# Nanobody mutations at the interface with RelE

The target is the addiction module toxin RelE from Rhodospirillales.

Target sequence: MQVVATRRYDRQARKLLTAEERARAELEIAAAPEAWPVIPGTGGARKARAGRGGRGKSGGARIIYFAMTARGLLILLYAYAKGKKENLSDAEKKELREIVKAIQAQG

Starting nanobody, numbered sequentially along the chain: QVQLAESGGGLVQPGGSLRLSCSASGGFDSIFAMGWYRQAPGKQRELVASIFSFTKDVTNYADSVKGRFTISRDNVEKRVYLEMNNLKPEDTAVYYCNAYEGSKEYWGQGTQVTVSS

In silico complex, binder last:
């Protein structure tokens, strides 16, 4: 499973997660890319939970991604802290849908 | 406002080479995906090659062009290239540059490639 990320994810994850936490989360997602539910309205993007700190799991992270399993490609799109954001906005969901559409059309 | 302009098309003999260029102005750094499509007379437009601007560039090719065509991205010149080698008559088509910036899709005007002896 090749793992790639948007520049936005890269920036968000660096602020949110240690290098170890990020690597563990990305490996966990890559090991079971369909384990997390699809976000309605995005054309197939999914939201995973990722631990940070390990001791206060209520402060965990959310990772938004799209998996092209037939192609062996995992694309990390967004990362944010639990509690700062409950759900994606309608504008964010629309942007995700168009990104997913472009990836599927050209990938 | 992204604006795309293609160049580099022309007439070439079978086995020859051409390099297509697509300039992107007005938003190149916000473009996450660029690609080349082609349309031959009487046929549907088809994807030829694409490049995604992720933490690593991800490229894709139609089976009919794998090993002969190479897509690349130049972030300094704000261009995407399609290097076409070992051209065949079936590669004859109008080639279009395409780009995605967020939810917006952009197309160039097309450049003709003709492969004929």

All structures and outcomes here are computed predictions, and none has been checked by experiment.

## Trial 1

Phe32Asp and Tyr100Trp alter two binder aromatics on a target helix, where Phe32 contacts Ile99 and Ala102, and Tyr100 contacts Ala102 and Gln106. The bottom line is much poorer predicted binding, so the starting nanobody remains the working design. No reliable pose emerges. A carboxylate beside nonpolar residues is plausibly costly, although the larger indole may also fit poorly.

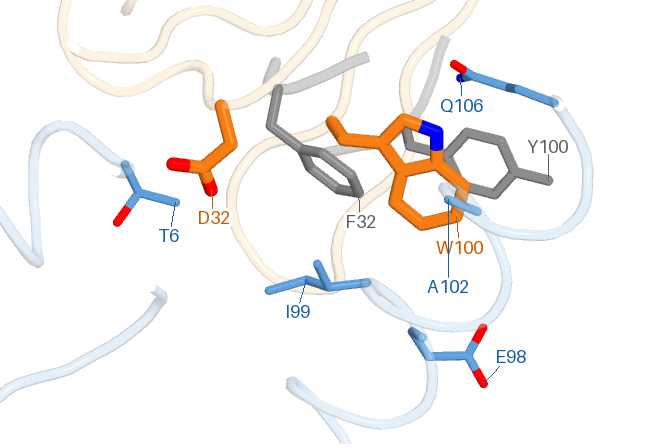
Tyr100Trp and Phe32Asp near target Ile99, Ala102 and Gln106, with old side chains gray, new ones orange and target residues blue. In every panel, a dashed line is a polar contact in that particular model; the discussion ignores those that don't recur across predictions.

## Trial 2

Ser53Thr and Asp57Gly modify CDR2, where Ser53 grazes target Arg7 and Asp57 has no steady partner. If both are made, the binder is expected to bind far worse. The complex cannot be modelled confidently; added branching and backbone flexibility may unsettle the loop.

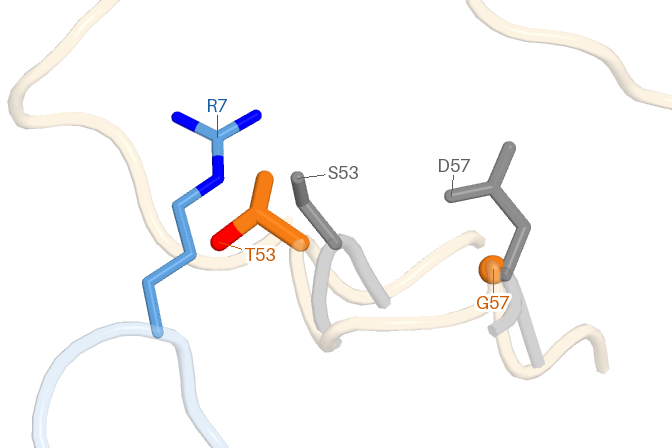
Ser53Thr and Asp57Gly with target Arg7.

## Trial 3

Ala33Met lengthens a CDR1 residue that just reaches target Gln106, while Phe52Met replaces a CDR2 ring lying on target Ala102, Ile103 and Gln106. Predicted engagement strengthens, and this variant becomes the working design. Met33 covers target Ala102 and Gln106, Met52 meets target Ile103 and Gly107, and binder Tyr37 gains a hydrogen bond to Gln106. The two flexible side chains may share the helix surface more effectively.

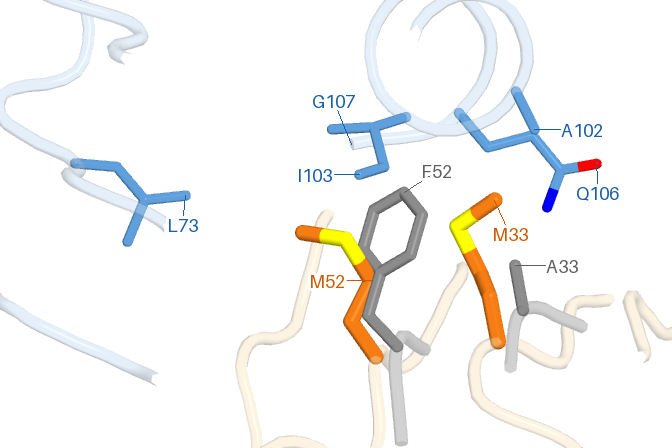
Phe52Met and Ala33Met with target Ala102, Ile103, Gln106 and Gly107.

## Trial 4

Phe54Leu in CDR2 accompanies Tyr100Phe and Gly102Pro in CDR3. Phe54 rests on target Val4, Ala5, Thr6 and Ile75, a patch mostly on strands; Tyr100 contacts target Ala102 and Gln106, and Gly102 brushes target Ile99. The net result is much poorer predicted binding. Leu54 keeps the same partners, Phe100 meets target Glu98, Ile99 and Ala102, and Pro102 meets target Glu95 and Ile99. Binder Met52 loses target Ile103, which may contribute alongside the smaller side chain at 54.

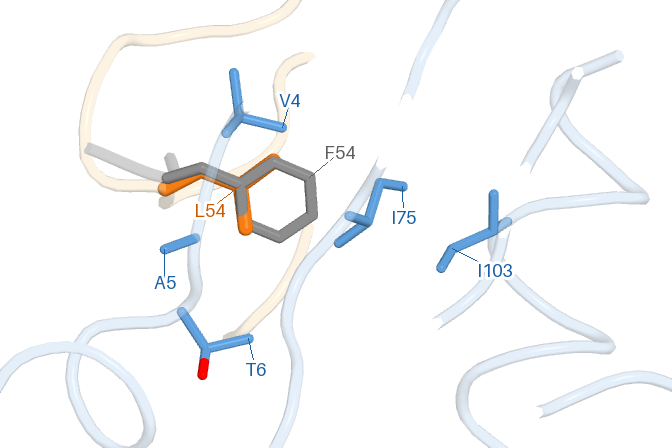
Phe54Leu with target Val4, Ala5, Thr6 and Ile75.

## Trial 5

Met33Ile, Phe54Leu and Thr55Asn are combined. Met33 contacts target Ala102 and Gln106, Phe54 covers the strand patch, and Thr55 in CDR2 hydrogen-bonds to the backbone of target Ala5 while touching Asp10. With these mutations, the binder is predicted to bind far worse. Ile33 adds target Ile103 and Asn55 keeps the Ala5 bonds, but Leu54 loses target Ile75 and binder Tyr37 releases Gln106. Thinner coverage of the patch is one possible cause.

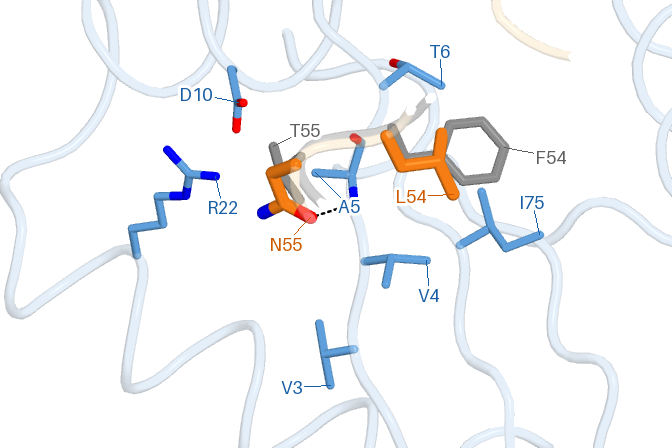
Phe54Leu and Thr55Asn with target Val4, Ala5, Asp10 and Ile75.

## Trial 6

Thr55Asn changes the partner of target Ala5 and Asp10, and Lys56Arg changes a neighbor that skims target Gln2 and Val4. Modelled engagement fades. Asn55 retains the Ala5 bonds but leaves Asp10, while Arg56 settles against Gln2 and Val4. The extra packing apparently brings no net benefit, and neither mutation can be singled out.

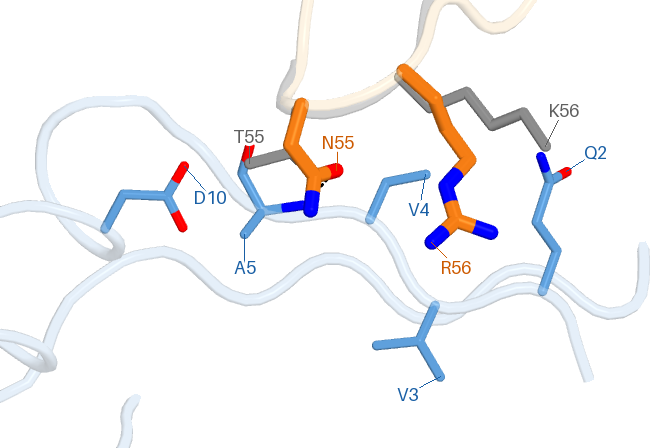
Thr55Asn and Lys56Arg with target Gln2, Val4, Ala5 and Asp10.

## Trial 7

Met33Leu alters the contact with target Ala102 and Gln106, and Val58Met alters a CDR2 contact with target Val4 and Leu73. The bottom line is much weaker computed binding. Both new residues keep those partners, but binder Tyr37 and Leu47 lose Gln106. The changed shapes may displace the framework from the target helix.

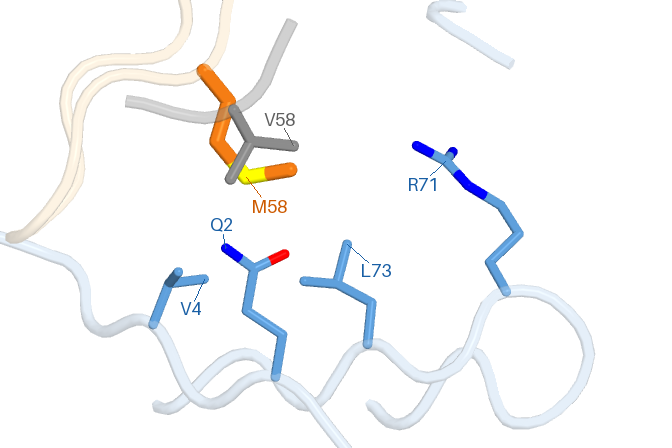
Val58Met with target Val4 and Leu73.

## Trial 8

Tyr100Asn, Gly102Glu and Ser103Asp make CDR3 more polar. Tyr100 lies on target Ala102 and Gln106, Gly102 grazes target Ile99, and Ser103 contacts target Glu98. If all three are made, binding is expected to be far worse. Asn100 keeps only Ala102, and Asp103 scarcely reaches Glu98. Glu102 forms a salt bridge with target Arg8 but sits beside target Glu95. Charge repulsion and lost aromatic packing probably outweigh the bridge.

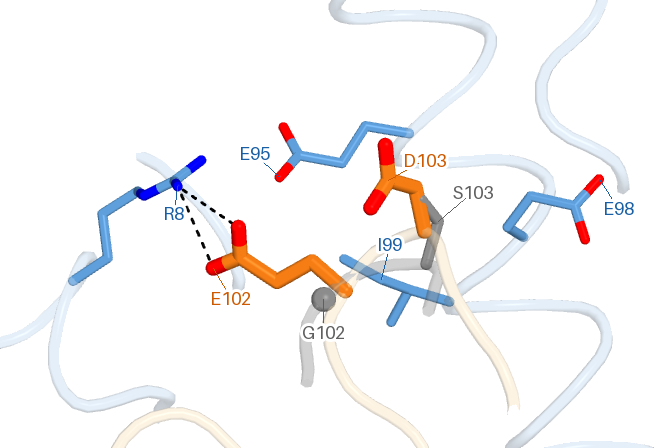
Gly102Glu and Ser103Asp with target Arg8, Glu95 and Glu98.

## Trial 9

Thr55Ser removes a methyl group near target Ala5 and Asp10, and Tyr100Phe removes a hydroxyl from the ring on target Ala102 and Gln106. Predicted engagement weakens. Phe100 keeps its partners, whereas Ser55 preserves the hydrogen bonds but loses its packing. This suggests that position 55 contributes more than hydrogen bonding, although the missing tyrosine hydroxyl may matter too.

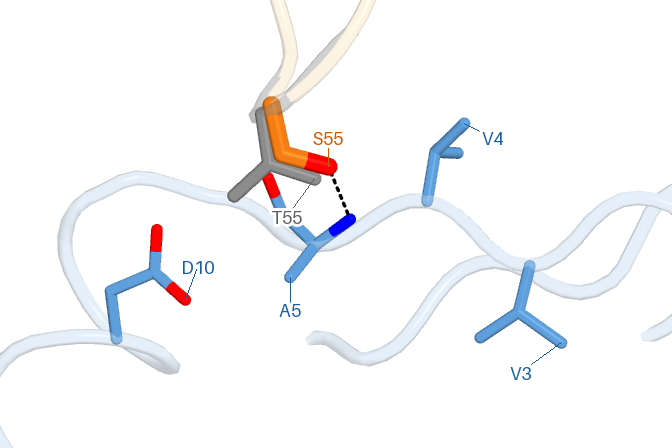
Thr55Ser with target Ala5 and Asp10.

## Trial 10

Asp29Arg and Ile31Val in CDR1 accompany Phe54Glu. The Asp29 backbone hydrogen-bonds to target Arg7, which Ile31 lightly touches, and Phe54 covers the strand patch. The result is much poorer predicted binding. No dependable pose is found; placing a charge against target Val4 and Ile75 is a plausible cause.

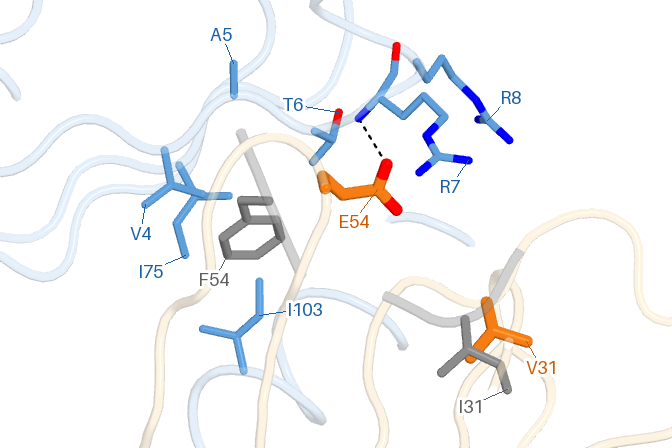
Phe54Glu and Ile31Val with target Val4, Arg7 and Ile75.

## Trial 11

Asp29Glu, Phe32Leu and Met33Ile reshape CDR1. Asp29 bonds through its backbone to target Arg7, Phe32 contacts target Ile99 and Ile103, and Met33 contacts target Ala102 and Gln106. With these mutations, the binder is predicted to bind better, and it becomes the working design.

Glu29 and Leu32 largely withdraw from the target, while Ile33 adds Ile103. Binder Phe54 also gains Ile103, and binder Met52 gains Gln106 as Tyr37 loses it. A smaller residue at 32 and a branched one at 33 may together let the helix seat more closely.

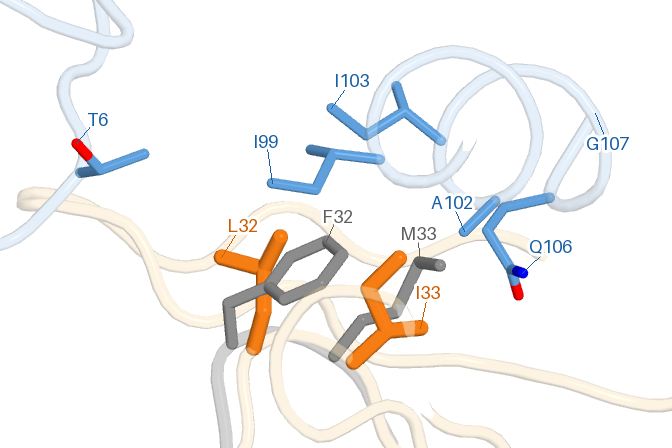
Met33Ile and Phe32Leu with target Ile99, Ala102, Ile103 and Gln106.

## Trial 12

Ser50Pro replaces a CDR2 residue hydrogen-bonded to target Gln106, and Lys56Arg replaces one that brushes target Gln2 and Val4. Modelled engagement falls sharply. The variant has no trustworthy pose. Proline lacks the serine hydroxyl and may also distort the binder's backbone.

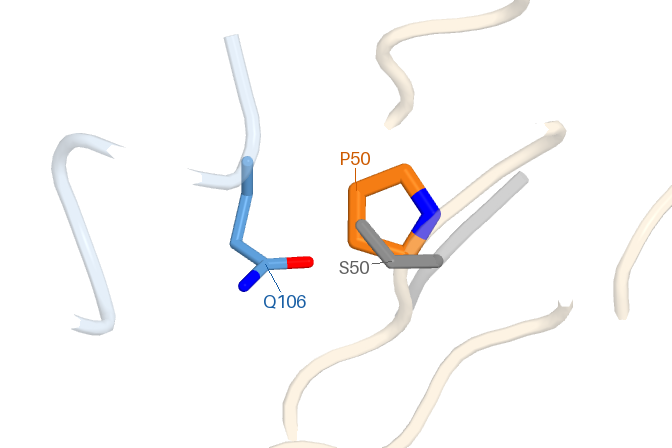
Ser50Pro near target Gln106, with the variant laid onto the earlier design's pose.

## Trial 13

Leu32Gly removes a side chain that grazes target Thr6 and Ile99, while Thr55Asn changes the contact with target Ala5 and Asp10. The bottom line is much poorer predicted binding. Gly32 has no steady partner, Asn55 trades Asp10 for target Val4, and binder Asn60 loses target Arg71 and Gln106. Leu32 may support the shape of CDR1 despite its light contact.

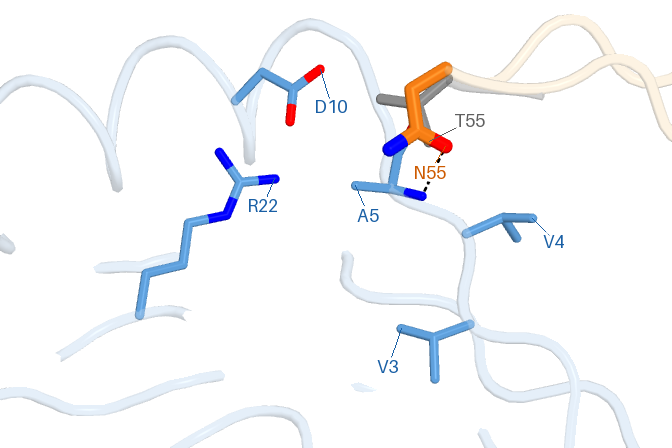
Thr55Asn with target Val4, Ala5 and Asp10.

## Trial 14

Glu29Leu changes a residue without a stable contact, and Ile33Pro changes one lying on target Ala102, Ile103 and Gln106. If both are made, the binder is expected to bind far worse. Leu29 remains unengaged, Pro33 loses Ile103, and binder Leu47 and Met52 leave Gln106. New hydrogen bonds to Gln106 from binder Ser50 and Asn98 apparently cannot offset the lost packing or proline's backbone constraint.

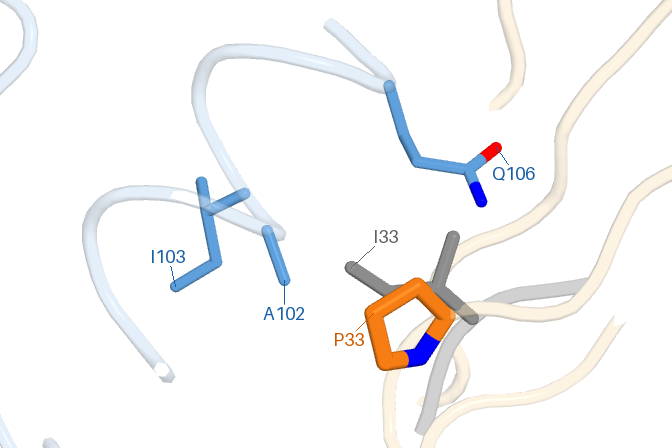
Ile33Pro with target Ala102, Ile103 and Gln106.

## Trial 15

Thr55Asn is paired with Gly102Pro; Thr55 contacts target Ala5 and Asp10, and Gly102 just reaches target Ile99. Predicted engagement intensifies, and both mutations enter the working design. Asn55 keeps the Ala5 bonds and rests on target Val4, while Pro102 lies against target Glu95 and Ile99. Proline may stiffen CDR3 while adding nonpolar contact. Both mutations also appear in earlier losing combinations, so their value probably depends on the accompanying residues.

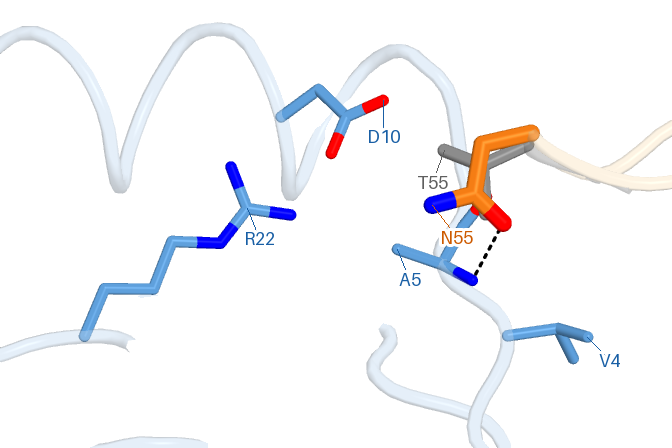
Thr55Asn with target Val4, Ala5, Asp10 and Arg22.

## Trial 16

Phe54Leu, Asp57Pro and Tyr100Phe are combined. Phe54 covers the strand patch, Asp57 has no steady partner, and Tyr100 now contacts target Ile99 and Ala102. The net effect is poorer computed binding. Phe100 adds target Glu98, Pro57 stays unengaged, and Leu54 loses target Ile75, suggesting that leucine fills the patch less well.

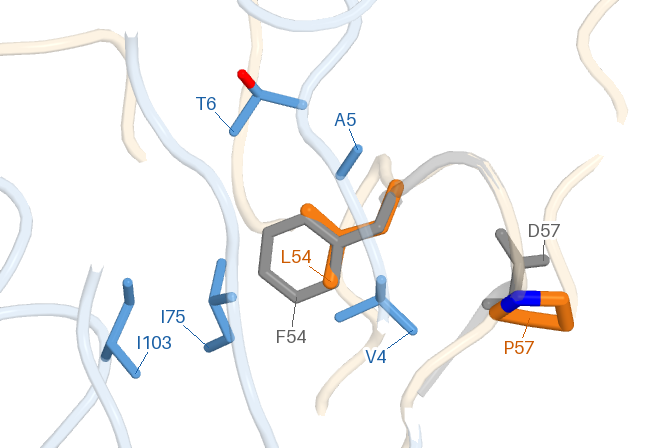
Phe54Leu and Asp57Pro with target Val4, Thr6 and Ile75.

## Trial 17

Phe54Leu replaces the ring on the strand patch, and Lys56Arg alters a glancing contact with target Gln2 and Val4. With this pair, the binder is predicted to bind far worse. Arg56 leans on Val4, but Leu54 loses target Ile75, binder Met52 loses target Gln106, and binder Asn60 loses its bond to target Arg71. The disturbance appears to spread beyond the mutated sites.

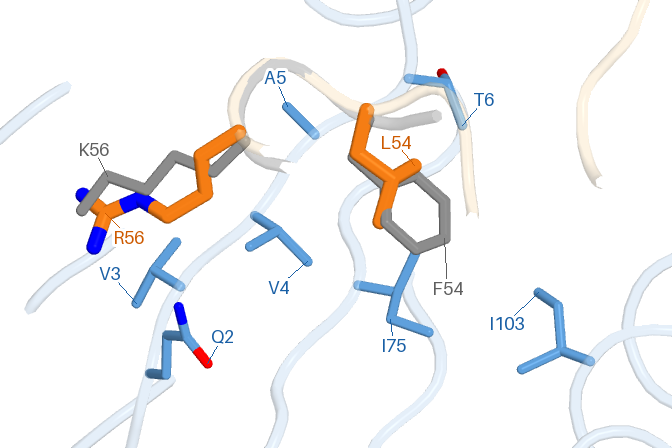
Phe54Leu and Lys56Arg with target Gln2, Val4 and Ile75.

## Trial 18

Phe54Leu and Tyr100Phe trim the residues on the strand patch and on target Ile99 and Ala102, respectively. Modelled engagement fades. Leu54 keeps its partners and Phe100 adds target Glu98, but binder Ser103 loses its hydrogen bond to Glu98 and binder Met52 leaves target Gln106. The resemblance to trial 16 suggests that the decline there does not require Asp57Pro.

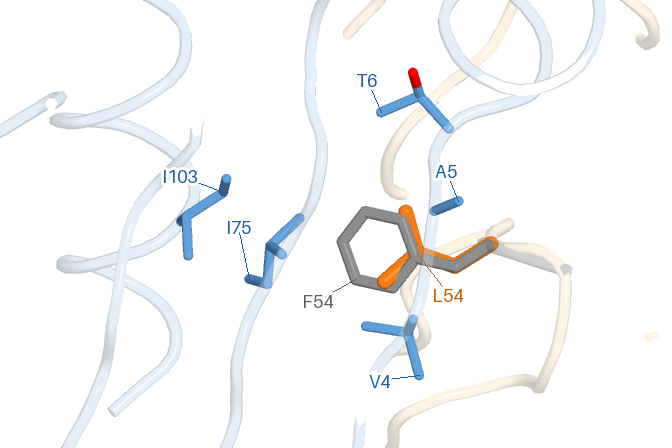
Phe54Leu with target Val4, Ala5, Thr6 and Ile75.

## Trial 19

Phe54Leu, on the strand patch, is paired with Glu105Asn, at a CDR3 position without steady target contact. The bottom line is much poorer predicted binding. Leu54 keeps its partners and Asn105 remains unengaged; binder Glu29 gains a salt bridge to target Arg7, while binder Met52 loses target Gln106. These contacts do not explain so large a decline.

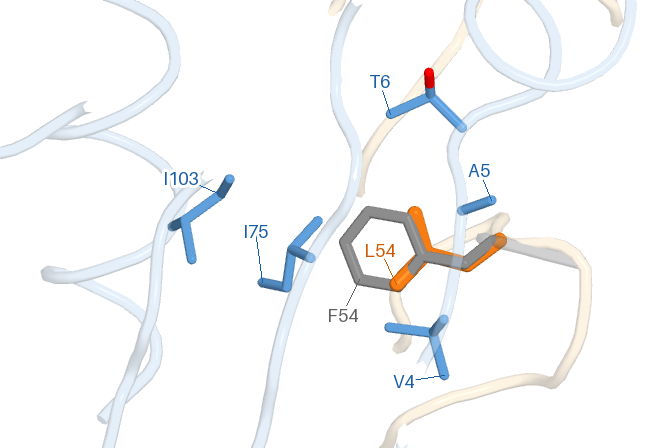
Phe54Leu with target Val4, Thr6, Ile75 and Ile103.

## Final design and target preferences

The best design is that of trial 15, predicted to bind far better than the start. It carries Asp29Glu, Phe32Leu, Ala33Ile, Phe52Met, Thr55Asn and Gly102Pro.

Final sequence: QVQLAESGGGLVQPGGSLRLSCSASGGFESILIMGWYRQAPGKQRELVASIMSFNKDVTNYADSVKGRFTISRDNVEKRVYLEMNNLKPEDTAVYYCNAYEPSKEYWGQGTQVTVSS

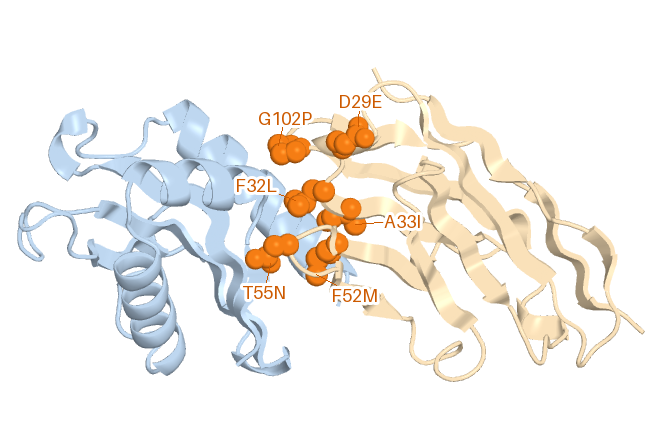
The final complex, with the target pale blue, the binder pale orange and side chains that differ from the start as orange spheres.

Along the target helix from Glu95 to Gln106, the predictions favor largely nonpolar packing from the binder: branched Ile33, flexible Met52, aromatic Tyr100, compact Pro102 and framework Leu47. Small polar binder residues complete the fit, with Ser50, Asn60 and Ser103 hydrogen-bonding to target Gln106, Arg71 and Glu98, respectively.

On the target strands, they favor an aromatic ring at binder position 54, valine at 58, and a residue at 55, such as asparagine or threonine, that both packs and bonds to the backbone of target Ala5. Every variant with Leu54 fares worse, although that mutation is never tested alone.

The predictions disfavor combinations that put acidic residues at binder positions 32, 54, 102 or 103, proline at 33 or 50, glycine at 32 or arginine at 56, or that replace Tyr100. Because every trial changes several residues, each preference remains an inference.